# Side-chain substitutions in a minibinder against a Streptomyces SsgA family protein

The target was an SsgA family regulator of sporulation and cell division from Streptomyces nigra, and the starting design was a three-helix minibinder of 68 residues.

Target sequence: MAEQPFRTQAQGSWPDRQSKLALRIQQVVGRSCLIPISVEFLFDPAAPITVSVTFRPNLAPPSTWHIARELLYRGLFESSGTGDVRVWPSSTSASGVVHLLLNRDEGSALFQMGGGSLRRWLEDTYEWVGSDEELATVDWDAVVEQLLNGA

Starting design: SIPLEFYRLLSAMTPRDQLRYLKQAIKALERHLAKTEGEGDFAEAEHTRETIREVKQMYADVDAEYHA

Predicted complex (target, then binder):
Amino acid sequence: MAEQPFRTQAQGSWPDRQSKLALRIQQVVGRSCLIPISVEFLFDPAAPITVSVTFRPNLAPPSTWHIARELLYRGLFESSGTGDVRVWPSSTSASGVVHLLLNRDEGSALFQMGGGSLRRWLEDTYEWVGSDEELATVDWDAVVEQLLNGA
Amino acid sequence: SIPLEFYRLLSAMTPRDQLRYLKQAIKALERHLAKTEGEGDFAEAEHTRETIREVKQMYADVDAEYHA
């Protein structure tokens, strides 16, 4: 096992260890217009309740959203979310397509994506930090520093 | 005042998860407050108390909507 020391050292001892998933998805713009867009999902076990989702459009700066892991995961199977973020599977569930709606005061953005890779990736993150472990693994000292010092 | 990134994080959660997260954040701030008071850092202690009040207000607002 030539890589065992790297993987053990990287997996067990480094607080900055993270998991990433890169996908090409589509933004729905109007009735018949789909624009391809790159998206990166990032999971940090020190902040396990949410996933950072970075959208990288060709002609605009990237945009990062923090979305509840459970909201994303539930959205693969049934309608999920009641606020600024909503996720639901396509009405033709056999297609494996999932919708993501982001709402803000300045407008909304609707995306379509394949759910298979996202599902497997989320299930891997749940093996790393289970849902009942989420609050126990949060770095609360870092949260306090954020709240007191801001950005 | 509460940073924008913290609000963004909360807005991505369900109300149930928001309440659980805010409760733990308050507990962590209260531990920090006790530490700063014990060290005599009264400026940091006052800032921490103000932040606790703000986070408790956020908890109350979410709680009222979730149970309304």

All structures and binding outcomes described here were computed, not measured.

The starting design sat on a largely hydrophobic surface. Binder Ile2, Pro3, Phe6, Leu29, His32, Thr51 and Val55 gathered around target Val144, Leu147 and Leu148, in a helix near the C-terminus, and binder His47 hydrogen-bonded to the backbone of that Leu148. From the binder's second helix, Tyr21, Gln24 and Ala28 rested against target Trp140. Binder Leu9, Ala12 and Met13 covered target Ile49, Thr50, His66 and Ile67.

Each candidate was made from the current lead and compared with it. A substitution was carried forward only if its candidate became the new lead.

## Arg16Glu

The complex with the Arg16Glu variant was predicted to be tighter than that with the starting design. Arg16, in the binder's second helix, had made no lasting contact, whereas glutamate formed a salt bridge with target Arg74. Binder Ser11 also gained a hydrogen bond to target Asp84, while binder Gln24 left target Leu135. Offering an acid to a positively charged neighbour probably helped, and this candidate became the current lead.

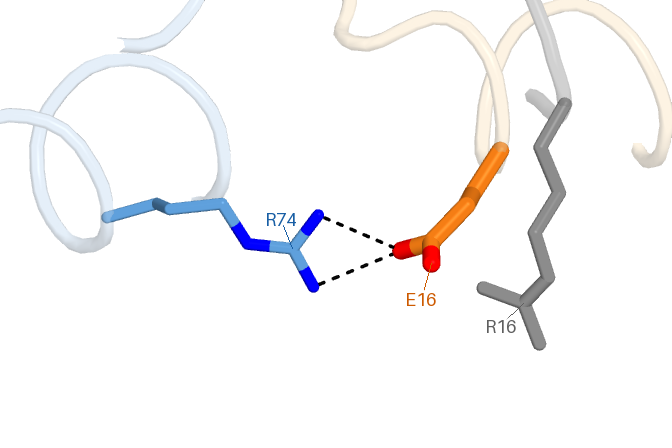
Arg16Glu beside target Arg74, with the old side chain in gray, the new one in orange and the target in blue. These views use one predicted model apiece and draw its polar contacts as dashes; only those that persist from model to model count as bonds in the text.

## Gln24Glu

After Gln24Glu, the predicted affinity was higher. Both side chains lay against target Trp140 from the second helix, so the substitution added a negative charge while keeping nearly the same shape. The contacts did not explain the gain. The current lead now carried Glu16 and Glu24.

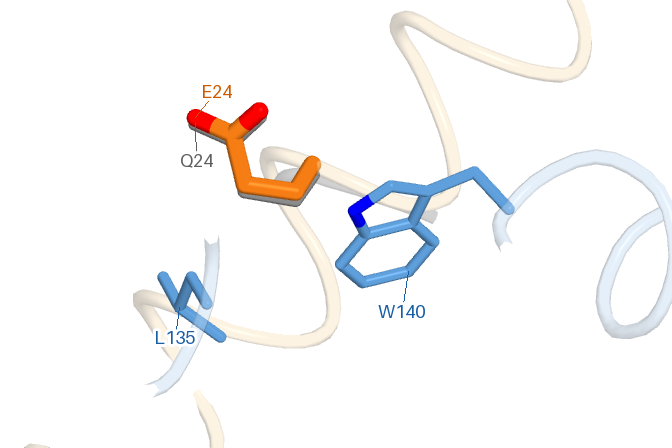
Gln24Glu with target Leu135 and Trp140.

## Ser11Ala

For Ser11Ala, the computed result was a large loss of binding relative to the current lead. Serine, in the first helix, had touched target Asp84 and hydrogen-bonded to it, but alanine held no contact. Since the two differ only by a hydroxyl group, this polar link appeared to be an important anchor.

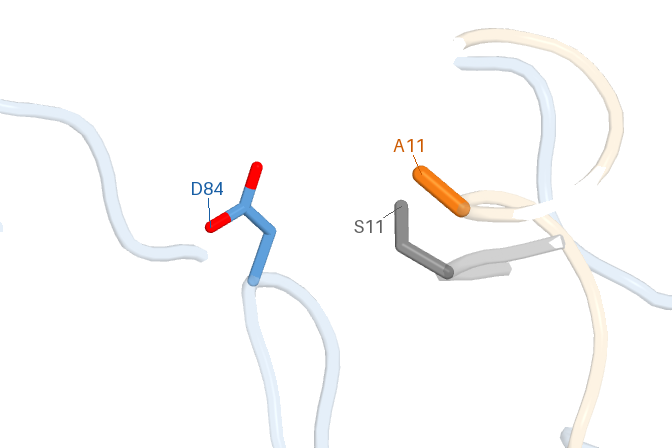
Ser11Ala with target Asp84.

## Thr48Phe

The Thr48Phe variant was predicted to bind about as tightly as the current lead. Threonine in the third helix had touched target Leu148, and the larger ring reached target Val144 too. Binder His32 gained a hydrogen bond to target Asp141, but both it and binder Leu29 lost contact with Leu148. The ring seemed to redistribute the packing without improving it, and it was not kept.

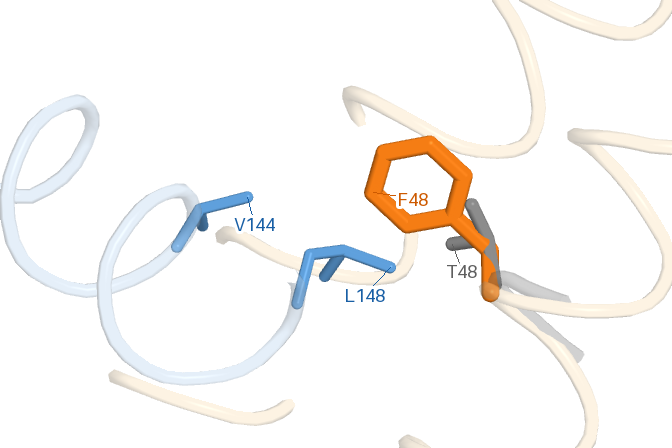
Thr48Phe with target Val144 and Leu148.

## Pro3Ile/Arg8Val

After Pro3Ile/Arg8Val, the predicted affinity was far lower, and the binder could not be placed reliably on the target. Pro3, in the opening loop, had nestled against target Gln146, Leu147, Gly150 and Ala151. Arg8, in the first helix, had lain against target Arg104 despite their like charges. Without a dependable structure, the new contacts were unknown, and neither substitution could be singled out.

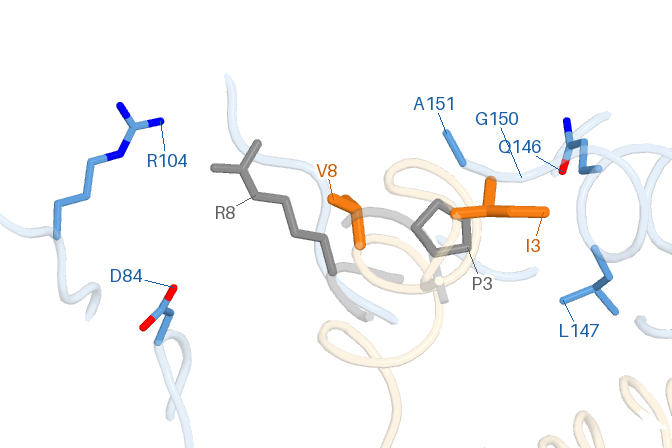
Pro3Ile/Arg8Val with target Asp84, Arg104, Gln146, Leu147, Gly150 and Ala151.

## Tyr21Met

Modelling of Tyr21Met gave a loss of binding relative to the current lead. Tyrosine had spanned target Ile49 and Trp140. Methionine kept Trp140 but exchanged Ile49 for target Leu135, and binder Ser11 lost its hydrogen bond to target Asp84. A broad, rigid ring may have bridged this part of the site better than a flexible chain.

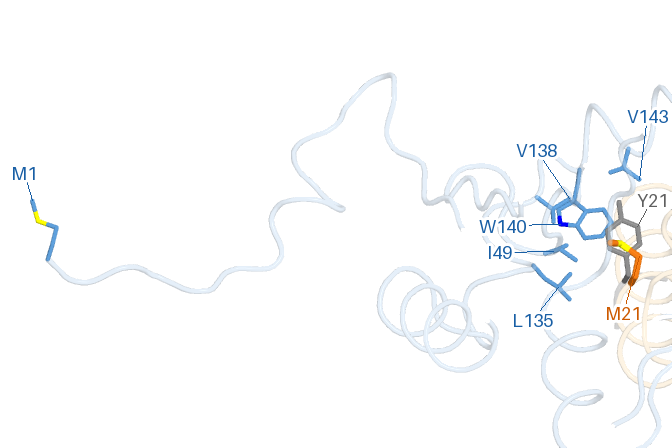
Tyr21Met with target Ile49, Leu135, Val138, Trp140 and Val143.

## Leu29Tyr

The Leu29Tyr variant was predicted to bind far less tightly than the current lead, with no trustworthy placement on the target. Leucine had fitted among target Val144, Leu147 and Leu148, at the centre of the hydrophobic patch. A bulkier ring with a polar tip plausibly did not fit there, although the uncertain structure could not confirm this.

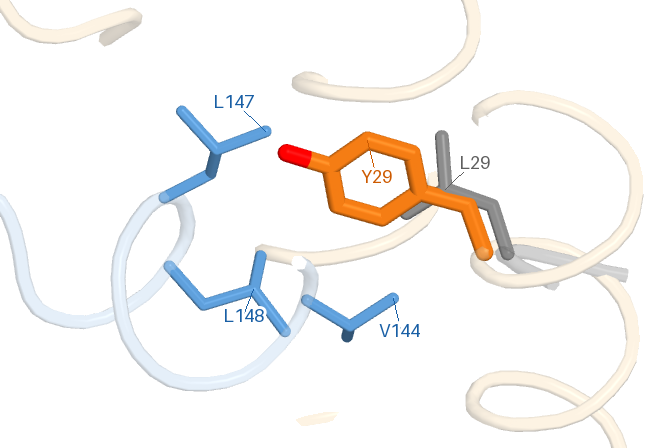
Leu29Tyr with target Val144, Leu147 and Leu148.

## Lys35Glu/Val62Ala

After Lys35Glu/Val62Ala, the computed affinity was far lower. Neither position, in the second and third helices respectively, made a persistent target contact before or after, so the interface offered no explanation. The charge reversal or the smaller hydrophobic side chain might have disturbed the binder's own fold, but the two were not tested separately.

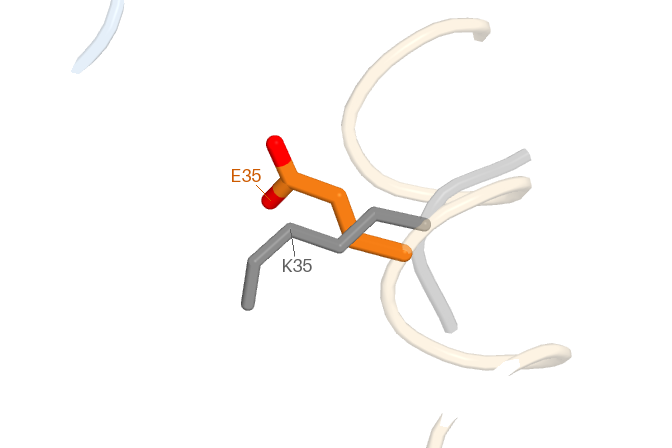
Lys35Glu, with no target residue near enough to be drawn.

## Arg20His

For Arg20His, the prediction was a large loss of binding relative to the current lead. Arginine in the second helix had only grazed target Ser131 and Leu135, whereas histidine settled against Leu135. The first helix also changed partners: binder Arg8 left target Arg104 for Trp65 and a salt bridge with Asp84, binder Leu9 reached target Ile49, and binder Ser11 lost Asp84 altogether. The closer local contact apparently came at the cost of a less favorable overall seating.

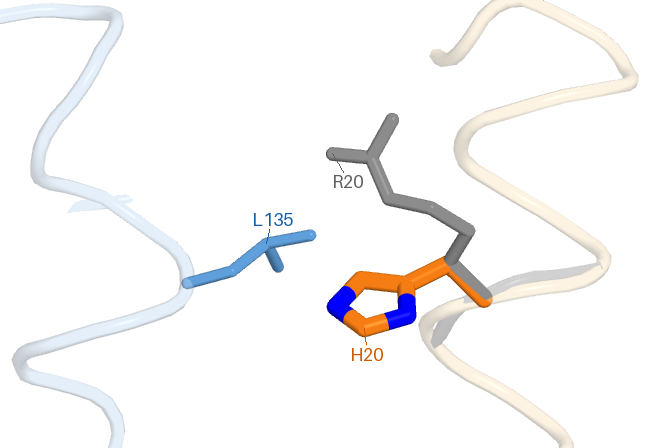
Arg20His with target Leu135, showing the old binder laid onto the new pose.

## Phe6Ser/Glu44Val

The complex with the Phe6Ser/Glu44Val variant was predicted to be much weaker than that with the current lead. Phe6 had covered target Leu147, while serine merely brushed target Gln146. In the third helix, valine lost the faint contact of Glu44 with target Leu148. Binder Ile2 and Pro3 also let go of target Leu147 and Gln146 respectively, although binder Arg20 gained a salt bridge with target Glu134. Removing the aromatic ring was the likelier cause, but it was not isolated.

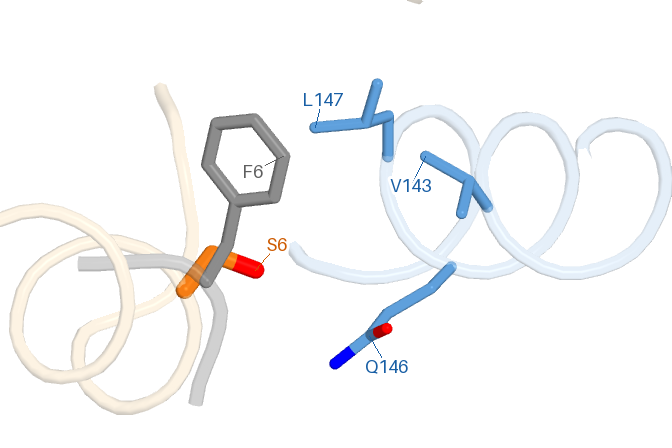
Phe6Ser with target Val143, Gln146 and Leu147.

## Leu29Gln

After Leu29Gln, the predicted affinity was far lower. Glutamine kept target Leu147 but lost Val144 and Leu148. Binder Val55 gained contact with that Leu147, while binder Arg8 and Ser11 parted from target Arg104 and Asp84. An amide is costly to bury among hydrocarbon side chains. Taken with the tyrosine result, this suggested that the position needed both the size and the nonpolar character of leucine.

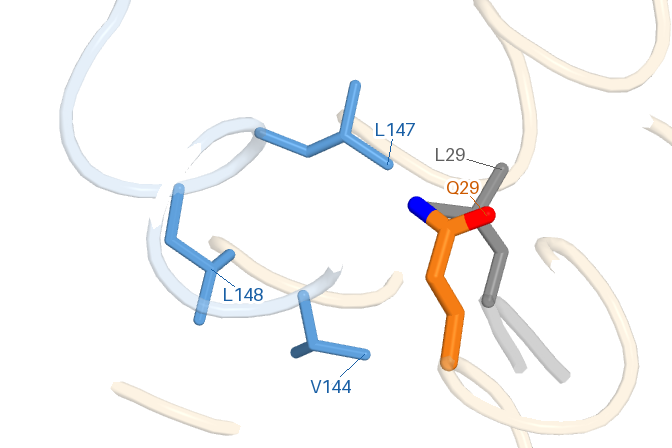
Leu29Gln with target Val144, Leu147 and Leu148.

## Arg20Tyr

Computed binding for Arg20Tyr showed a large loss relative to the current lead. Tyrosine leaned on target Leu135 more fully than arginine had, and binder Asp17 and Tyr21 joined it there. Binder Val55 reached target Leu147, but binder Arg8 left target Arg104 and the hydrogen bond from binder Ser11 to target Asp84 disappeared. As with histidine, a ring here seemed to favor Leu135 at the expense of the first helix. Losing the positive charge may also have mattered.

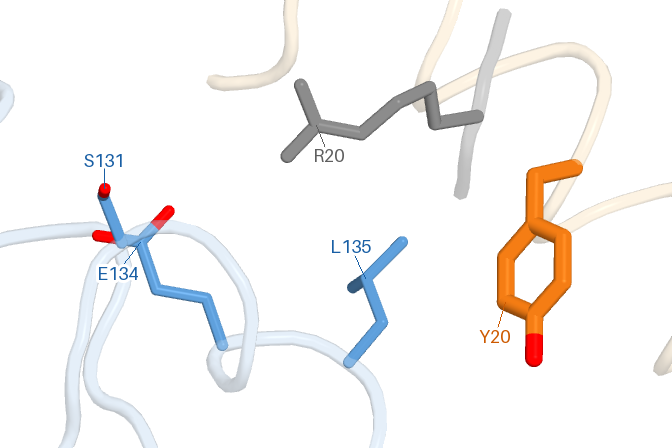
Arg20Tyr with target Ser131, Glu134 and Leu135.

## Thr14Met

The Thr14Met variant was predicted to bind far less tightly than the current lead. Threonine, in the loop between the first two helices, had touched target Glu70 and Leu71. Methionine retained only Leu71, and nearby binder Ser11 lost its hold on target Asp84. A short polar side chain probably suited this turn better than a long nonpolar one.

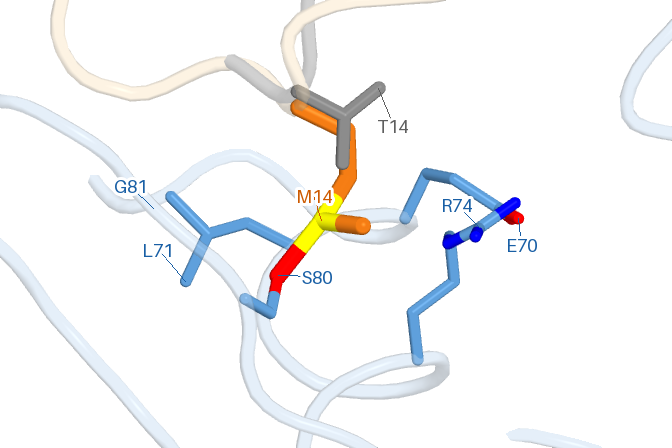
Thr14Met with target Glu70, Leu71, Arg74, Ser80 and Gly81.

## Ser11Ala/Glu44Gln

After Ser11Ala/Glu44Gln, the modelled affinity was far lower. Alanine only skimmed target Asp84, without the serine's hydrogen bond, and Gln44 gave up the glancing contact with target Leu148. Ser11Ala alone had already produced a large predicted loss, so it was enough to account for this one, and Glu44Gln evidently did not rescue it.

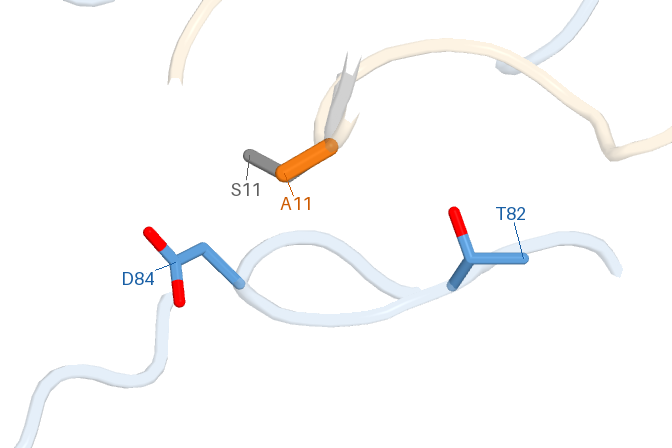
Ser11Ala with target Thr82 and Asp84.

## Pro15Leu/Asp17Leu

For Pro15Leu/Asp17Leu, the prediction was a large gain in binding over the current lead. At the start of the second helix, Leu15 grazed target Thr82 just as proline had. Asp17 had sat near the like-charged target Glu134, whereas Leu17 lightly touched target Ile49, Ala68 and Glu70. Binder Ser11 added a hydrogen bond to the backbone of target Asp84, and binder Thr14 formed one with target Glu70.

Relief of charge repulsion, or a backbone freed from proline's constraint, may have let the neighbouring loop settle more closely. Neither substitution was tested alone, and both were carried into the new lead.

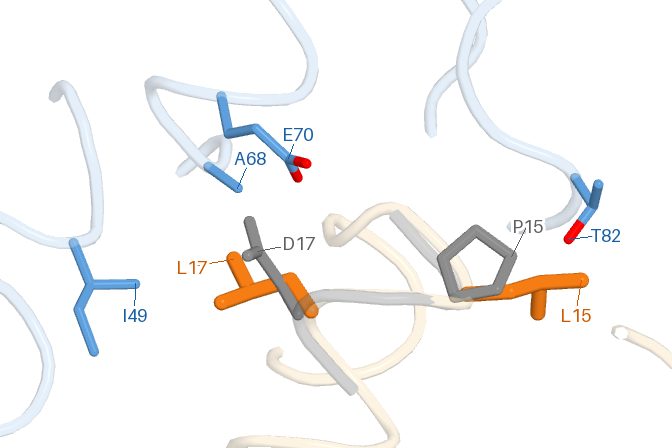
Pro15Leu/Asp17Leu with target Ile49, Ala68, Glu70 and Thr82.

## Ser11Arg/Glu44Tyr

The Ser11Arg/Glu44Tyr variant was predicted to bind about as tightly as the current lead. Arginine kept the backbone-to-backbone hydrogen bond with target Asp84 and replaced serine's other hydrogen bonds with a salt bridge. Tyr44 lay against target Leu148, which glutamate had only brushed, and hydrogen-bonded to target Asn149. Unlike alanine, arginine still offered Asp84 a polar partner, though Tyr44 could have masked a cost. The pair was not kept.

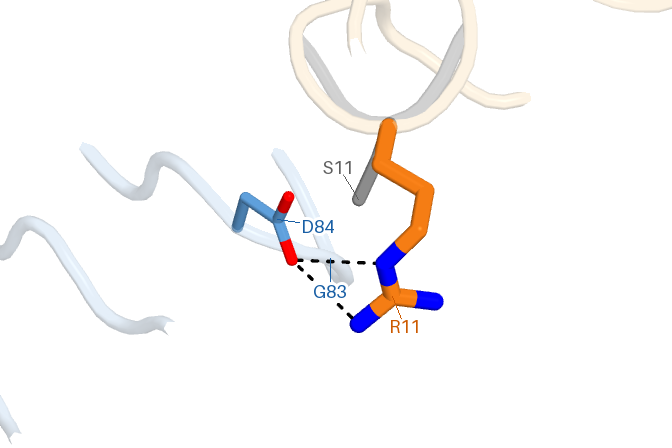
Ser11Arg with target Gly83 and Asp84.

## Glu65Val

After Glu65Val, the predicted affinity was about the same. Glutamate, near the end of the third helix, had been in marginal contact with target Thr82, and valine made no regular contact. Binder Leu15 moved against that Thr82, while binder Thr48 lost target Leu148. These peripheral changes seemed to matter little, and the lead stood.

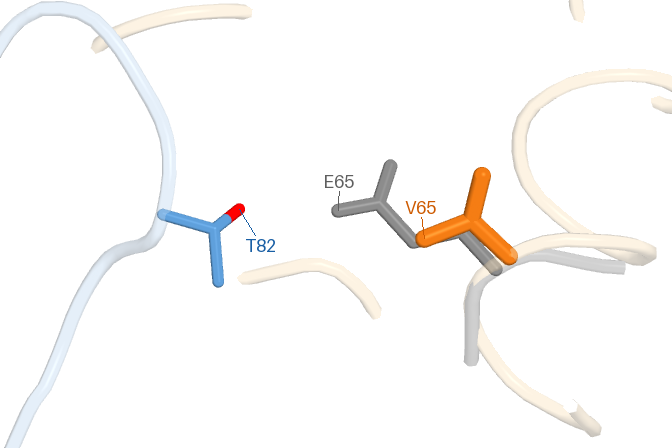
Glu65Val with target Thr82.

## His32Glu

For His32Glu, the computed result was approximate parity in binding with the current lead. Histidine in the second helix had touched target Val144 and Leu148, and glutamate kept only Val144. This position probably lay far enough toward the rim of the hydrophobic patch to tolerate a charge. The lead retained histidine.

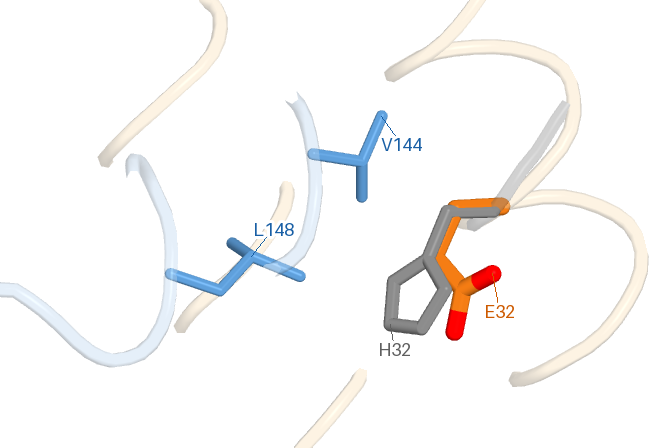
His32Glu with target Val144 and Leu148.

## Glu65Phe

The complex with the Glu65Phe variant was predicted to be about as tight as that with the current lead. The ring rested on target Thr82 more fully than glutamate had, and binder Leu15 closed in on the same residue. With acidic, branched and aromatic side chains all faring alike, position 65 appeared to contribute little, and the substitution was not adopted.

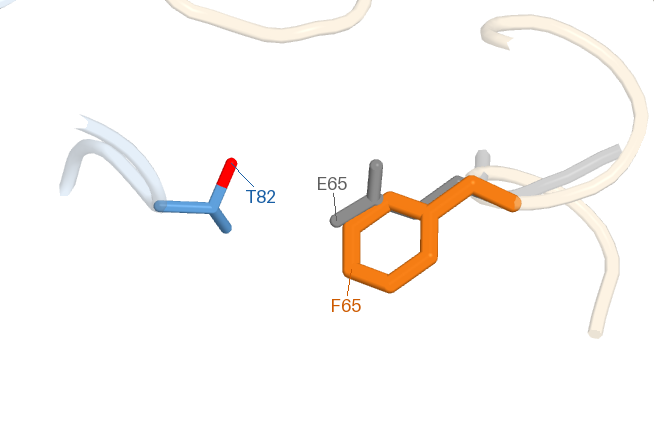
Glu65Phe with target Thr82.

## The final design and what the target favors

The best design overall carried Pro15Leu/Arg16Glu/Asp17Leu/Gln24Glu. It was predicted to bind far more tightly than the starting design, and its interface was modelled with confidence.

Final design: SIPLEFYRLLSAMTLELQLRYLKEAIKALERHLAKTEGEGDFAEAEHTRETIREVKQMYADVDAEYHA

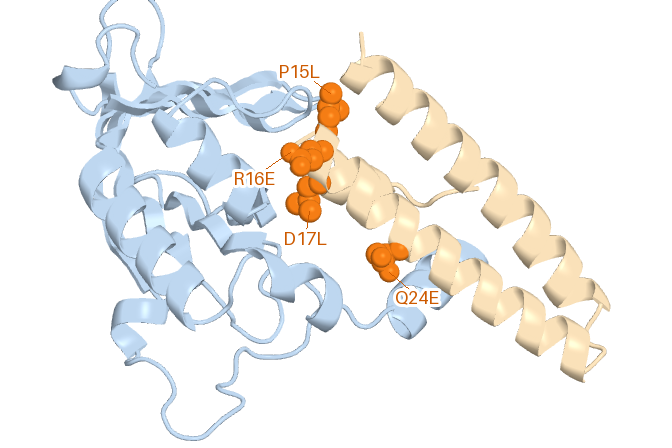
The whole final complex, with the target in pale blue, the binder in pale orange and the side chains that differ from the start as orange spheres.

The predictions favored close hydrophobic cover of target Val144, Leu147 and Leu148, with leucine at binder position 29. Binder Pro3 and Phe6 also lay on this patch and appeared worth keeping, although each was changed only as part of a pair. Beside target Trp140, tyrosine was preferred to methionine at binder position 21, and glutamate to glutamine at 24.

Around the binder's first connecting loop, the predictions favored matched polar groups: a hydrogen-bond donor such as Ser11 for target Asp84, the short Thr14 for target Glu70, and an acid at position 16 for target Arg74. Leucines at binder positions 15 and 17 were favored as a pair, which also removed an acid from beside target Glu134.

The predictions argued against tyrosine or glutamine at binder position 29, rings in place of Arg20, methionine at 14, alanine at 11, and the Lys35Glu/Val62Ala pair away from the interface. The substitutions tried at binder positions 32, 48 and 65 made little difference. Extra contact alone was a poor guide, since several candidates that gained it elsewhere but lost the link to target Asp84 were predicted to bind more weakly.